# Nanobody mutations against a HicB family protein

The target is a HicB family protein from Eubacteriales.

Target sequence: MKKGAYPIILEKTDDGYYVKIPDFGIGTQGETIVDAMEMARDAIGLMGIDLEDDGKQIPEPGSVKVEVEKNNILTLVDIDFLEYRRRVDNKAVKKNCTIPYWMSVEADKKGVNYSRLLQEAIASVLGINKEKC

Starting nanobody, numbered sequentially along the chain: QVQLVESGGGLVQAGGSLRLSCAASGSIADAPIIGWYRQAPGKQRELVAAIKSGDNPLYADSVKGRFTLSRDNAKNTVYLQMNSLKPEDTAVYYCNVRRSKSYWGQGTQVTVSS

This is the structural model for those sequences.
């Protein structure tokens, strides 16, 4: 699961902007430049997790050559595919595990929140900073 | 479980139109990523169009301006309106609904003759 910065190309239209996303071979639209960039980021996130669920590789940024016409805007959008998946799949699940009895006793005395601690540890392994949104 | 049934495929002349339907056995109103994919003979399955609830649809570059994705949450049905069809649109079209995992229909054949 990776982060990436993907090139996008905005074309002005009568109703706003059309956005090309070359690496994924898709497009979307927005009413303003900011809206178009947000729609593109969402589209990239969606495509990335969908490819992963199919056992396919997410395209690397710049994997498709881009040619930008004079009046179009070339820019980048960043995406964190793990974070995007987390927002889309926000359902909590149970995971059964065991810990040493002495550890359980001492943790209970201290009022440890097992779920929170487990999530923080997994986030660390996955490279997600728990202080970021 | 979500079961998906596509319909509306068939044989059409280039420049013609078809409307594909995907009926879902469960509610699609509050989830999920819903899309259409296609697979031509000898090629990998590719995205055609997708929508997240309330968001603008996204489309493959190859169908820009010709295909329109829509859905009717009350009927648990997703539609793909295909206009200005080309022979290269010939493929089996699959409906996909993503919840905790992806659910796929069995597909409907679209054949566009020149």
């Amino acid at each position: 699961m990776k982060k990436g910065a993907y090139p996008i190309i905005l074309e002005k239209t009568d109703d706003g902007y059309y956005v090309k996303i070359p690496d994924f071979g898709i497009g979307t639209q927005g009413e303003t430049i900011v809206d178009a960039m947000e729609m593109a980021r969402d589209a990239i996130g969606l495509m990335g997790i969908d490819l992963e669920d199919d056992g396919k590789q997410i395209p690397e940024p710049g994997s498709v050559k881009v040619e930008v016409e004079k009046n179009n805007i070339l820019t980048l959008v960043d995406i964190d595919f793990l974070e995007y998946r987390r927002r889309v799949d926000n359902k909590a699940v149970k995971k059964n595990c065991t810990i040493p009895y002495w550890m359980s006793v001492e943790a209970d005395k201290k009022g440890v929140n097992y779920s929170r601690l487990l999530q923080e540890a997994i986030a660390s392994v996955l490279g997600i900073n728990k202080e970021k949104c | 479980q979500v079961q998906l049934v596509e319909s509306g495929g068939g044989l059409v002349q280039a420049g013609g139109s078809l409307r594909l339907s995907c009926a879902a056995s469960g509610s699609i109103a509050d989830a999920p990523i819903i899309g259409w994919y296609r697979q031509a003979p000898g090629k990998q399955r590719e995205l055609v169009a997708a929508i997240k609830s309330g968001d603008n649809p996204l489309y493959a570059d190859s169908v820009k301006g010709r295909f329109t994705l829509s859905r009717d949450n009350a009927k648990n049905t997703v539609y793909l309106q295909m206009n200005s069809l080309k022979p290269e649109d010939t493929a089996v079209y699959y409906c996909n609904v993503r919840r905790s995992k992806s659910y796929w229909g069995q597909g409907t054949q679209v054949t566009v003759s020149s």

All structures and binding outcomes here come from computational prediction, not from measurement.

## Asparagine in place of Ser102

The binder's Ser102, in CDR3, has no consistent contact with the target. What happens when asparagine takes its place?

The modelled interaction stays about the same, and the starting sequence remains the working design. Asn102 only grazes the target's Asp53, which suggests that this position is peripheral.

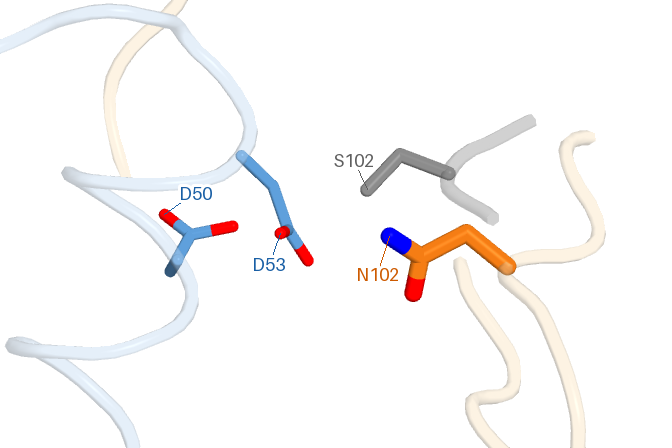
Asparagine in place of Ser102 near the target's Asp50 and Asp53, with the old side chain gray, the new one orange and target residues blue. These views use one predicted model apiece and draw its polar contacts as dashes; the text goes by what most predictions agree on, which may be fewer bonds.

## Glycine in place of Leu58

In CDR2, the binder's Leu58 rests against Ala43 on a target helix. What does removing its side chain do?

The modelled interaction gets weaker, so leucine stays. The variant cannot be placed reliably on the target. Glycine gives up a nonpolar contact and loosens the backbone, either of which could unsettle the loop.

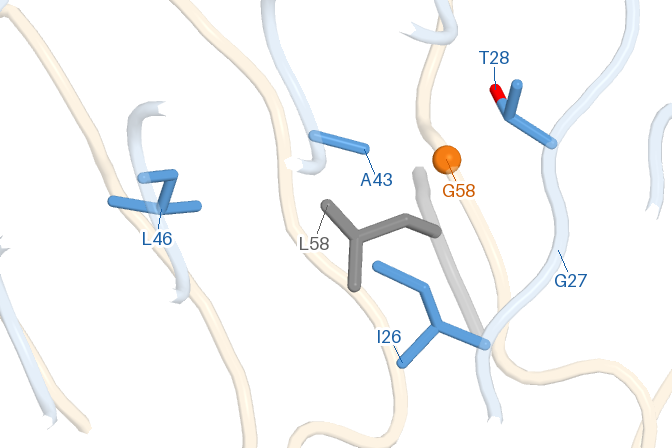
Glycine in place of Leu58, with the target's Ile26, Thr28, Ala43 and Leu46.

## Phenylalanine in place of Arg98

The binder's Arg98, in CDR3, lies against the target's Ile49 and forms salt bridges with Asp53 and Asp89, close to the like-charged Arg85. How does phenylalanine fare here?

This mutation weakens the modelled interaction and is dropped. No dependable bound arrangement emerges. A ring might cover Ile49, but it cannot pair with the aspartates, which is probably the cost.

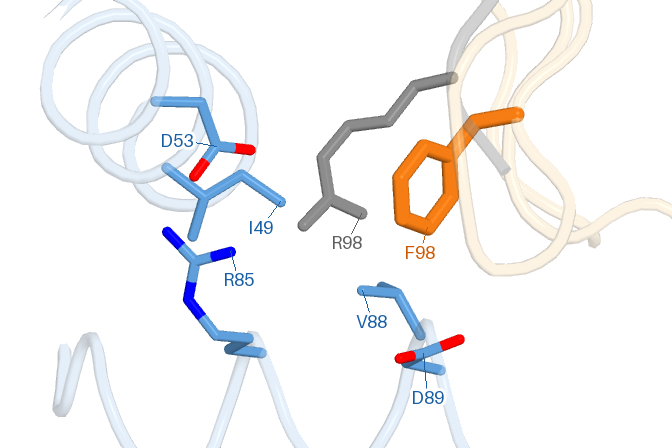
Phenylalanine in place of Arg98, among the target's Ile49, Asp53, Arg85 and Asp89.

## Serine in place of Leu58

This round exchanges the binder's Leu58, which touches the target's Ala43, for small, polar serine. What follows?

The modelled interaction is weaker, the binding geometry is uncertain, and leucine is retained. Serine lacks glycine's unusual flexibility, so the more likely problem for both is lost nonpolar bulk.

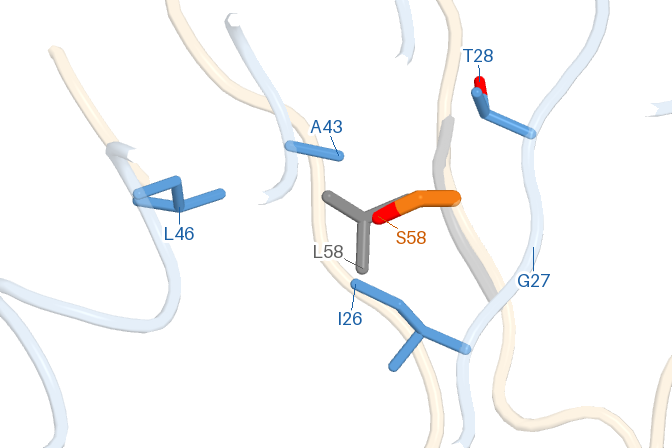
Serine in place of Leu58, overlaid on the earlier design's pose near the target's Ile26, Ala43 and Leu46.

## Aspartate in place of Asn56

The binder's Asn56, in CDR2, hydrogen-bonds to the backbone of Gln29 in a target strand. What comes of aspartate, similar in shape but charged?

The modelled interaction weakens, and the working design is unchanged. The prediction settles on no trustworthy pose. Aspartate cannot donate a hydrogen bond as the amide can, and it may be repelled by nearby target acids such as Glu31.

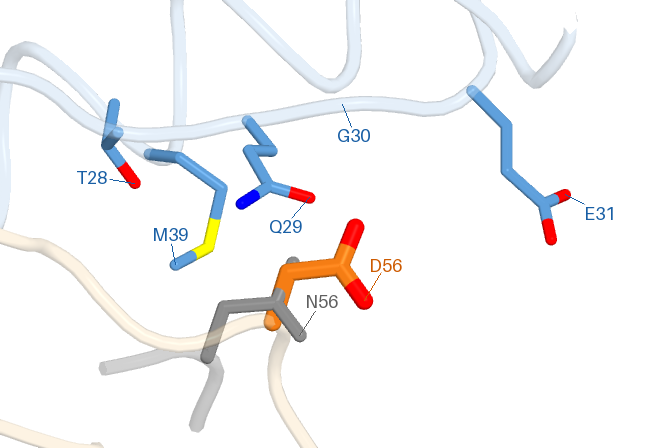
Aspartate in place of Asn56, beside the target's Thr28, Gln29, Glu31 and Met39.

## Lysine in place of Arg98

The binder's Arg98 touches the target's Ile49 and pairs with Asp53 and Asp89. What is the effect of lysine, also positively charged?

The result is a weaker modelled interaction with no well-defined placement, so arginine stays. Charge alone seems insufficient. Arginine's broad guanidinium group can probably span the aspartates in a way that neither lysine nor phenylalanine can.

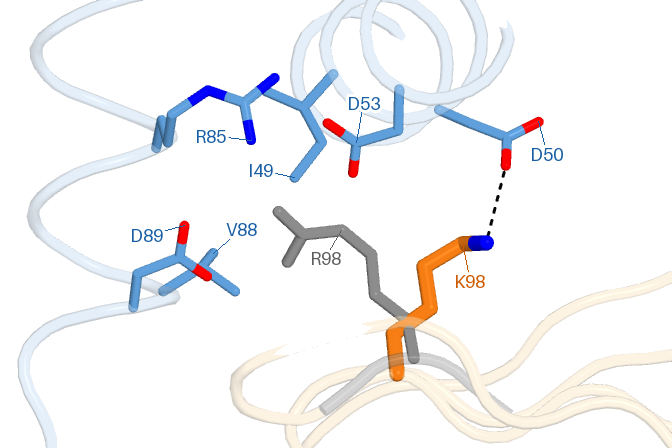
Lysine in place of Arg98, with the target's Ile49, Asp50, Asp53 and Asp89.

## Threonine in place of Lys52

The binder's Lys52, in CDR2, forms a salt bridge with Asp42 on a target helix. How does short, neutral threonine compare?

The modelled interaction gets much stronger, and this variant becomes the working design. Thr52 sits against the target's Asp42 and Leu46. The binder's Ser53 gains a hydrogen bond to Asp42, and its Arg98 now touches the target's Val88. A compact side chain may let the loop settle against the helix, outweighing the lost salt bridge.

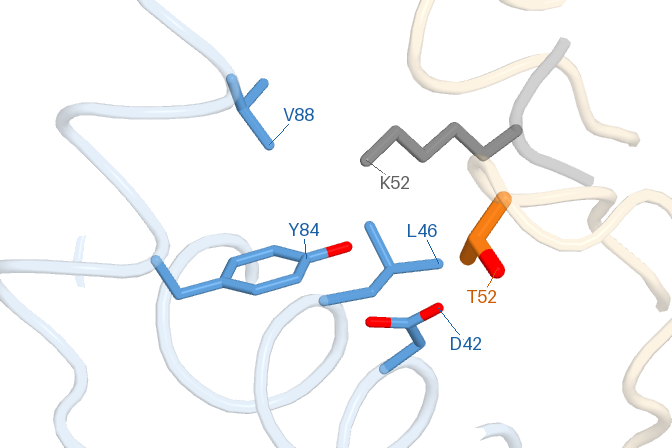
Threonine in place of Lys52, near the target's Asp42, Leu46, Tyr84 and Val88.

## Methionine in place of Asn56

In the working design, the binder's Asn56 leans on the target's Gln29 and hydrogen-bonds to its backbone. What does nonpolar methionine do here?

It makes the modelled interaction weaker and is not kept. Met56 still touches Gln29, but the hydrogen bond is gone, as is the one from the binder's Pro57 backbone to Gln29. Methionine's packing apparently does not make up for these losses.

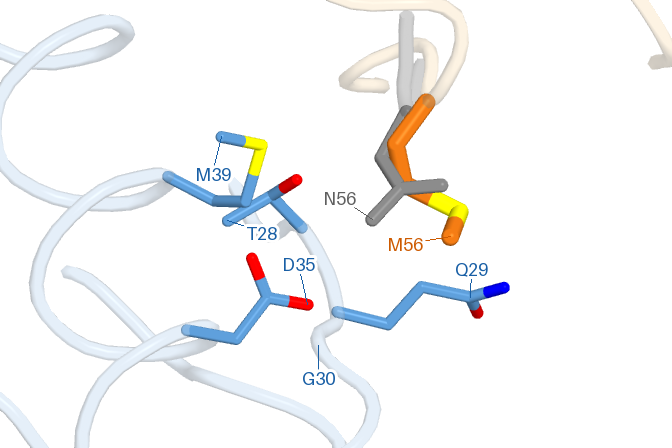
Methionine in place of Asn56, with the target's Thr28, Gln29 and Met39.

## Glycine in place of Ser53

The binder's Ser53, in CDR2, hydrogen-bonds to the target's Asp42. What happens with glycine instead?

The modelled interaction is essentially unchanged, and serine stays. Gly53 makes no lasting contact, so the serine's bond seems to contribute little, perhaps because water can replace it.

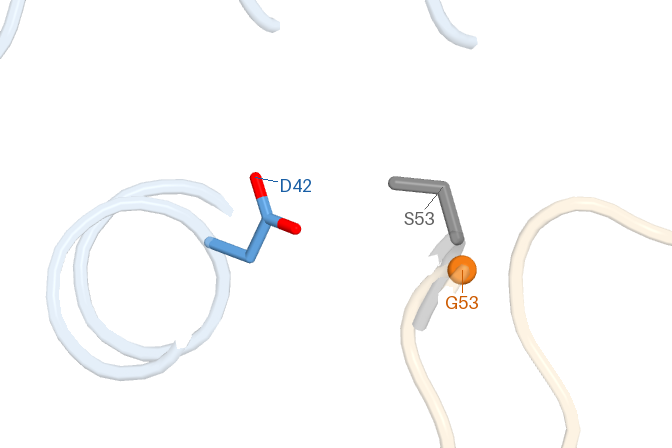
Glycine in place of Ser53, next to the target's Asp42.

## Lysine in place of Ile33

In CDR1, the binder's Ile33 nestles against Leu46 and Val88 on the target's helices. How does lysine fare at this spot?

The modelled interaction gets stronger, and Lys33 joins Thr52 in the working design. Lys33 keeps the Leu46 contact and adds a salt bridge with the target's Asp50. The binder's Thr52 gains a hydrogen bond to Asp42, while its Tyr37 no longer rests on Asp50 and its Arg98 leaves Val88. Lysine probably fits because its hydrocarbon stem covers the leucine while its tip reaches the acid.

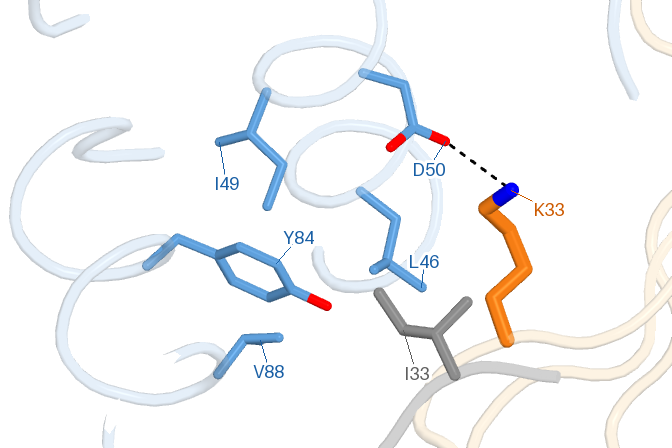
Lysine in place of Ile33, with the target's Leu46, Asp50 and Val88.

## Tyrosine in place of Asn56

The binder's Asn56 now hydrogen-bonds to the target's Thr28 and Gln29 and touches Met39. What does a bulky tyrosine change?

The modelled interaction holds roughly level, so asparagine is retained. Tyr56 lies across the target's Gln29, Gly30 and Met39, while the asparagine's hydrogen bonds and the binder's Pro57 bond to Gln29 disappear. The broad ring may recover through packing what it loses in polar contacts.

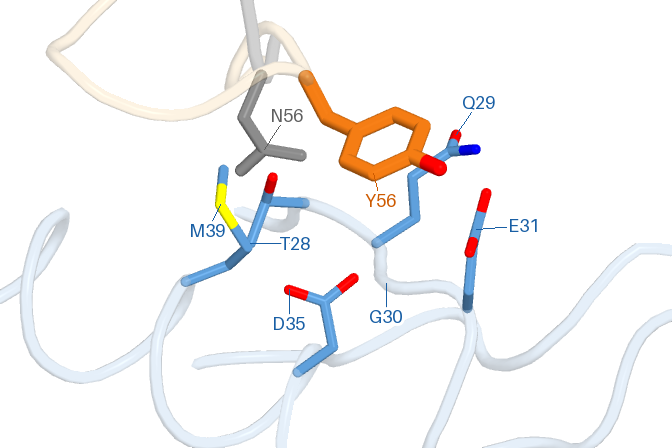
Tyrosine in place of Asn56, near the target's Thr28, Gln29, Gly30 and Met39.

## Phenylalanine in place of Asp30

The binder's Asp30, in CDR1, only brushes the target's Lys91 and Val93. What results from putting phenylalanine there?

The modelled interaction becomes weaker, and the mutation is discarded. Phe30 merely skims the target's Ile128 and Asn129, and the binder's Asn56 and Pro57 both lose their hydrogen bonds to Gln29. The local contacts do not explain this effect on another loop.

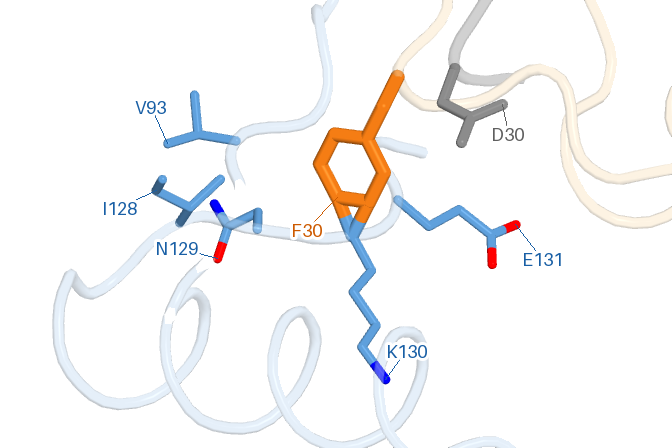
Phenylalanine in place of Asp30, with the target's Val93, Ile128 and Asn129.

## Histidine in place of Asn56

The binder's Asn56 bonds to the target's Thr28 and Gln29 and rests on Met39. How does histidine, a polar ring, compare?

Histidine gives a weaker modelled interaction and is set aside. His56 keeps only the Met39 contact, and the binder's Pro57 loses its bond to Gln29, although framework Lys64 gains a salt bridge with the target's Glu11. This ring seems to offer neither asparagine's bonding geometry nor tyrosine's coverage.

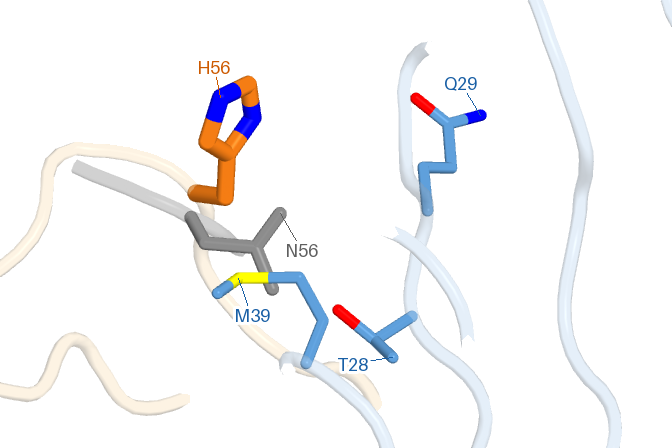
Histidine in place of Asn56, beside the target's Thr28, Gln29 and Met39.

## Phenylalanine in place of Leu58

The binder's Leu58 contacts the target's Ala43. What happens when this round substitutes the larger, aromatic phenylalanine?

The modelled interaction becomes far stronger, and Phe58 enters the working design. Its ring touches the target's strand residues Ile26 and Thr28 and helix residues Ala43, Leu46 and Met47. The binder's Asn56 trades its Gln29 bond for bonds to Asp42 and the Met39 backbone, its Lys33 presses against Asp50, and its Asp61 leaves Ile26. Phenylalanine probably fills a largely nonpolar hollow that leucine only partly occupies, consistent with the glycine and serine results.

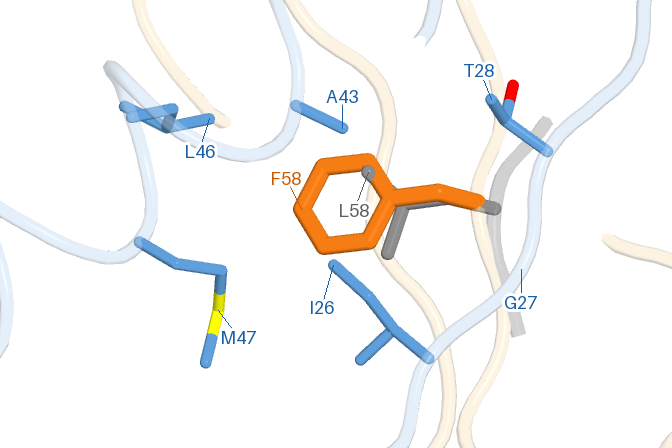
Phenylalanine in place of Leu58, among the target's Ile26, Thr28, Ala43, Leu46 and Met47.

## Threonine in place of Asn56

The binder's Asn56 now hydrogen-bonds to the target's Thr28, Asp42 and Met39 backbone, and also lies against Met39. What does threonine, another small polar residue, do?

The modelled interaction gets weaker, so asparagine remains. Thr56 touches Met39 but makes none of those bonds. The binder's Asp61 regains Ile26, but its Pro57 loses the Gln29 bond, and Lys33 and Thr52 no longer press against Asp50 and Asp42, respectively. Threonine is probably too short to link strand and helix as the amide does, and too small to compensate as tyrosine may.

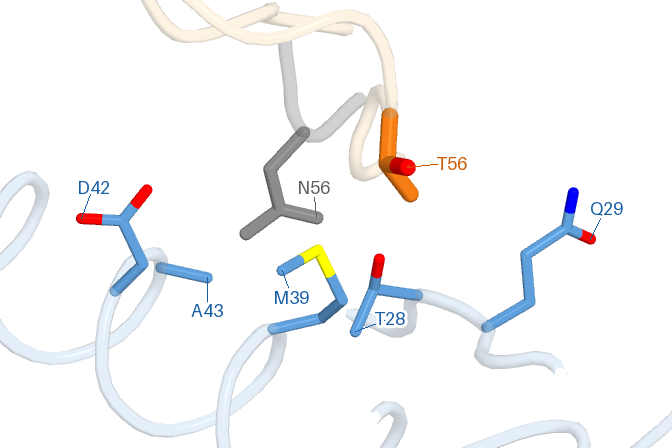
Threonine in place of Asn56, with the target's Thr28, Gln29, Met39 and Asp42.

## What the predictions favor

The best design carries lysine in place of Ile33, threonine in place of Lys52 and phenylalanine in place of Leu58. Its modelled interaction is much stronger than the starting nanobody's, and its interface is predicted with confidence.

Final nanobody: QVQLVESGGGLVQAGGSLRLSCAASGSIADAPKIGWYRQAPGKQRELVAAITSGDNPFYADSVKGRFTLSRDNAKNTVYLQMNSLKPEDTAVYYCNVRRSKSYWGQGTQVTVSS

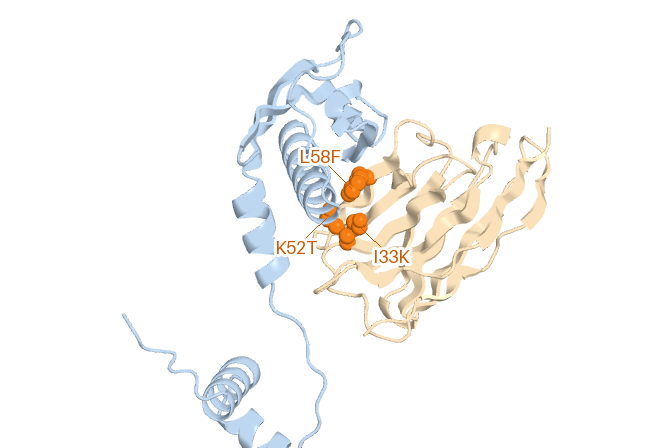
The whole final complex, with the target pale blue, the binder pale orange and the side chains that differ from the start as orange spheres.

The predictions favor a large nonpolar ring at binder position 58, between the target's strand and helix, and compact threonine at 52 against Asp42 and Leu46. The target's acidic helical surface suits lysine at 33, reaching Asp50, and arginine at 98, pairing with Asp50, Asp53 and Asp89. At 56, asparagine links the target's Thr28 to Met39 and Asp42; only tyrosine matches it, in a trial preceding Phe58.

The backbones of the binder's Pro57, Tyr59 and Asp61 also hydrogen-bond along the target strand from Gly25 to Gln29, while framework Leu47 and Lys64 meet the target's Met47 and Glu11, respectively.

The modelled results argue against small residues at binder position 58, lysine at 52, lysine or phenylalanine at 98, phenylalanine at 30, and aspartate, methionine, histidine or threonine at 56. The mutations tried at 53 and 102 make little predicted difference.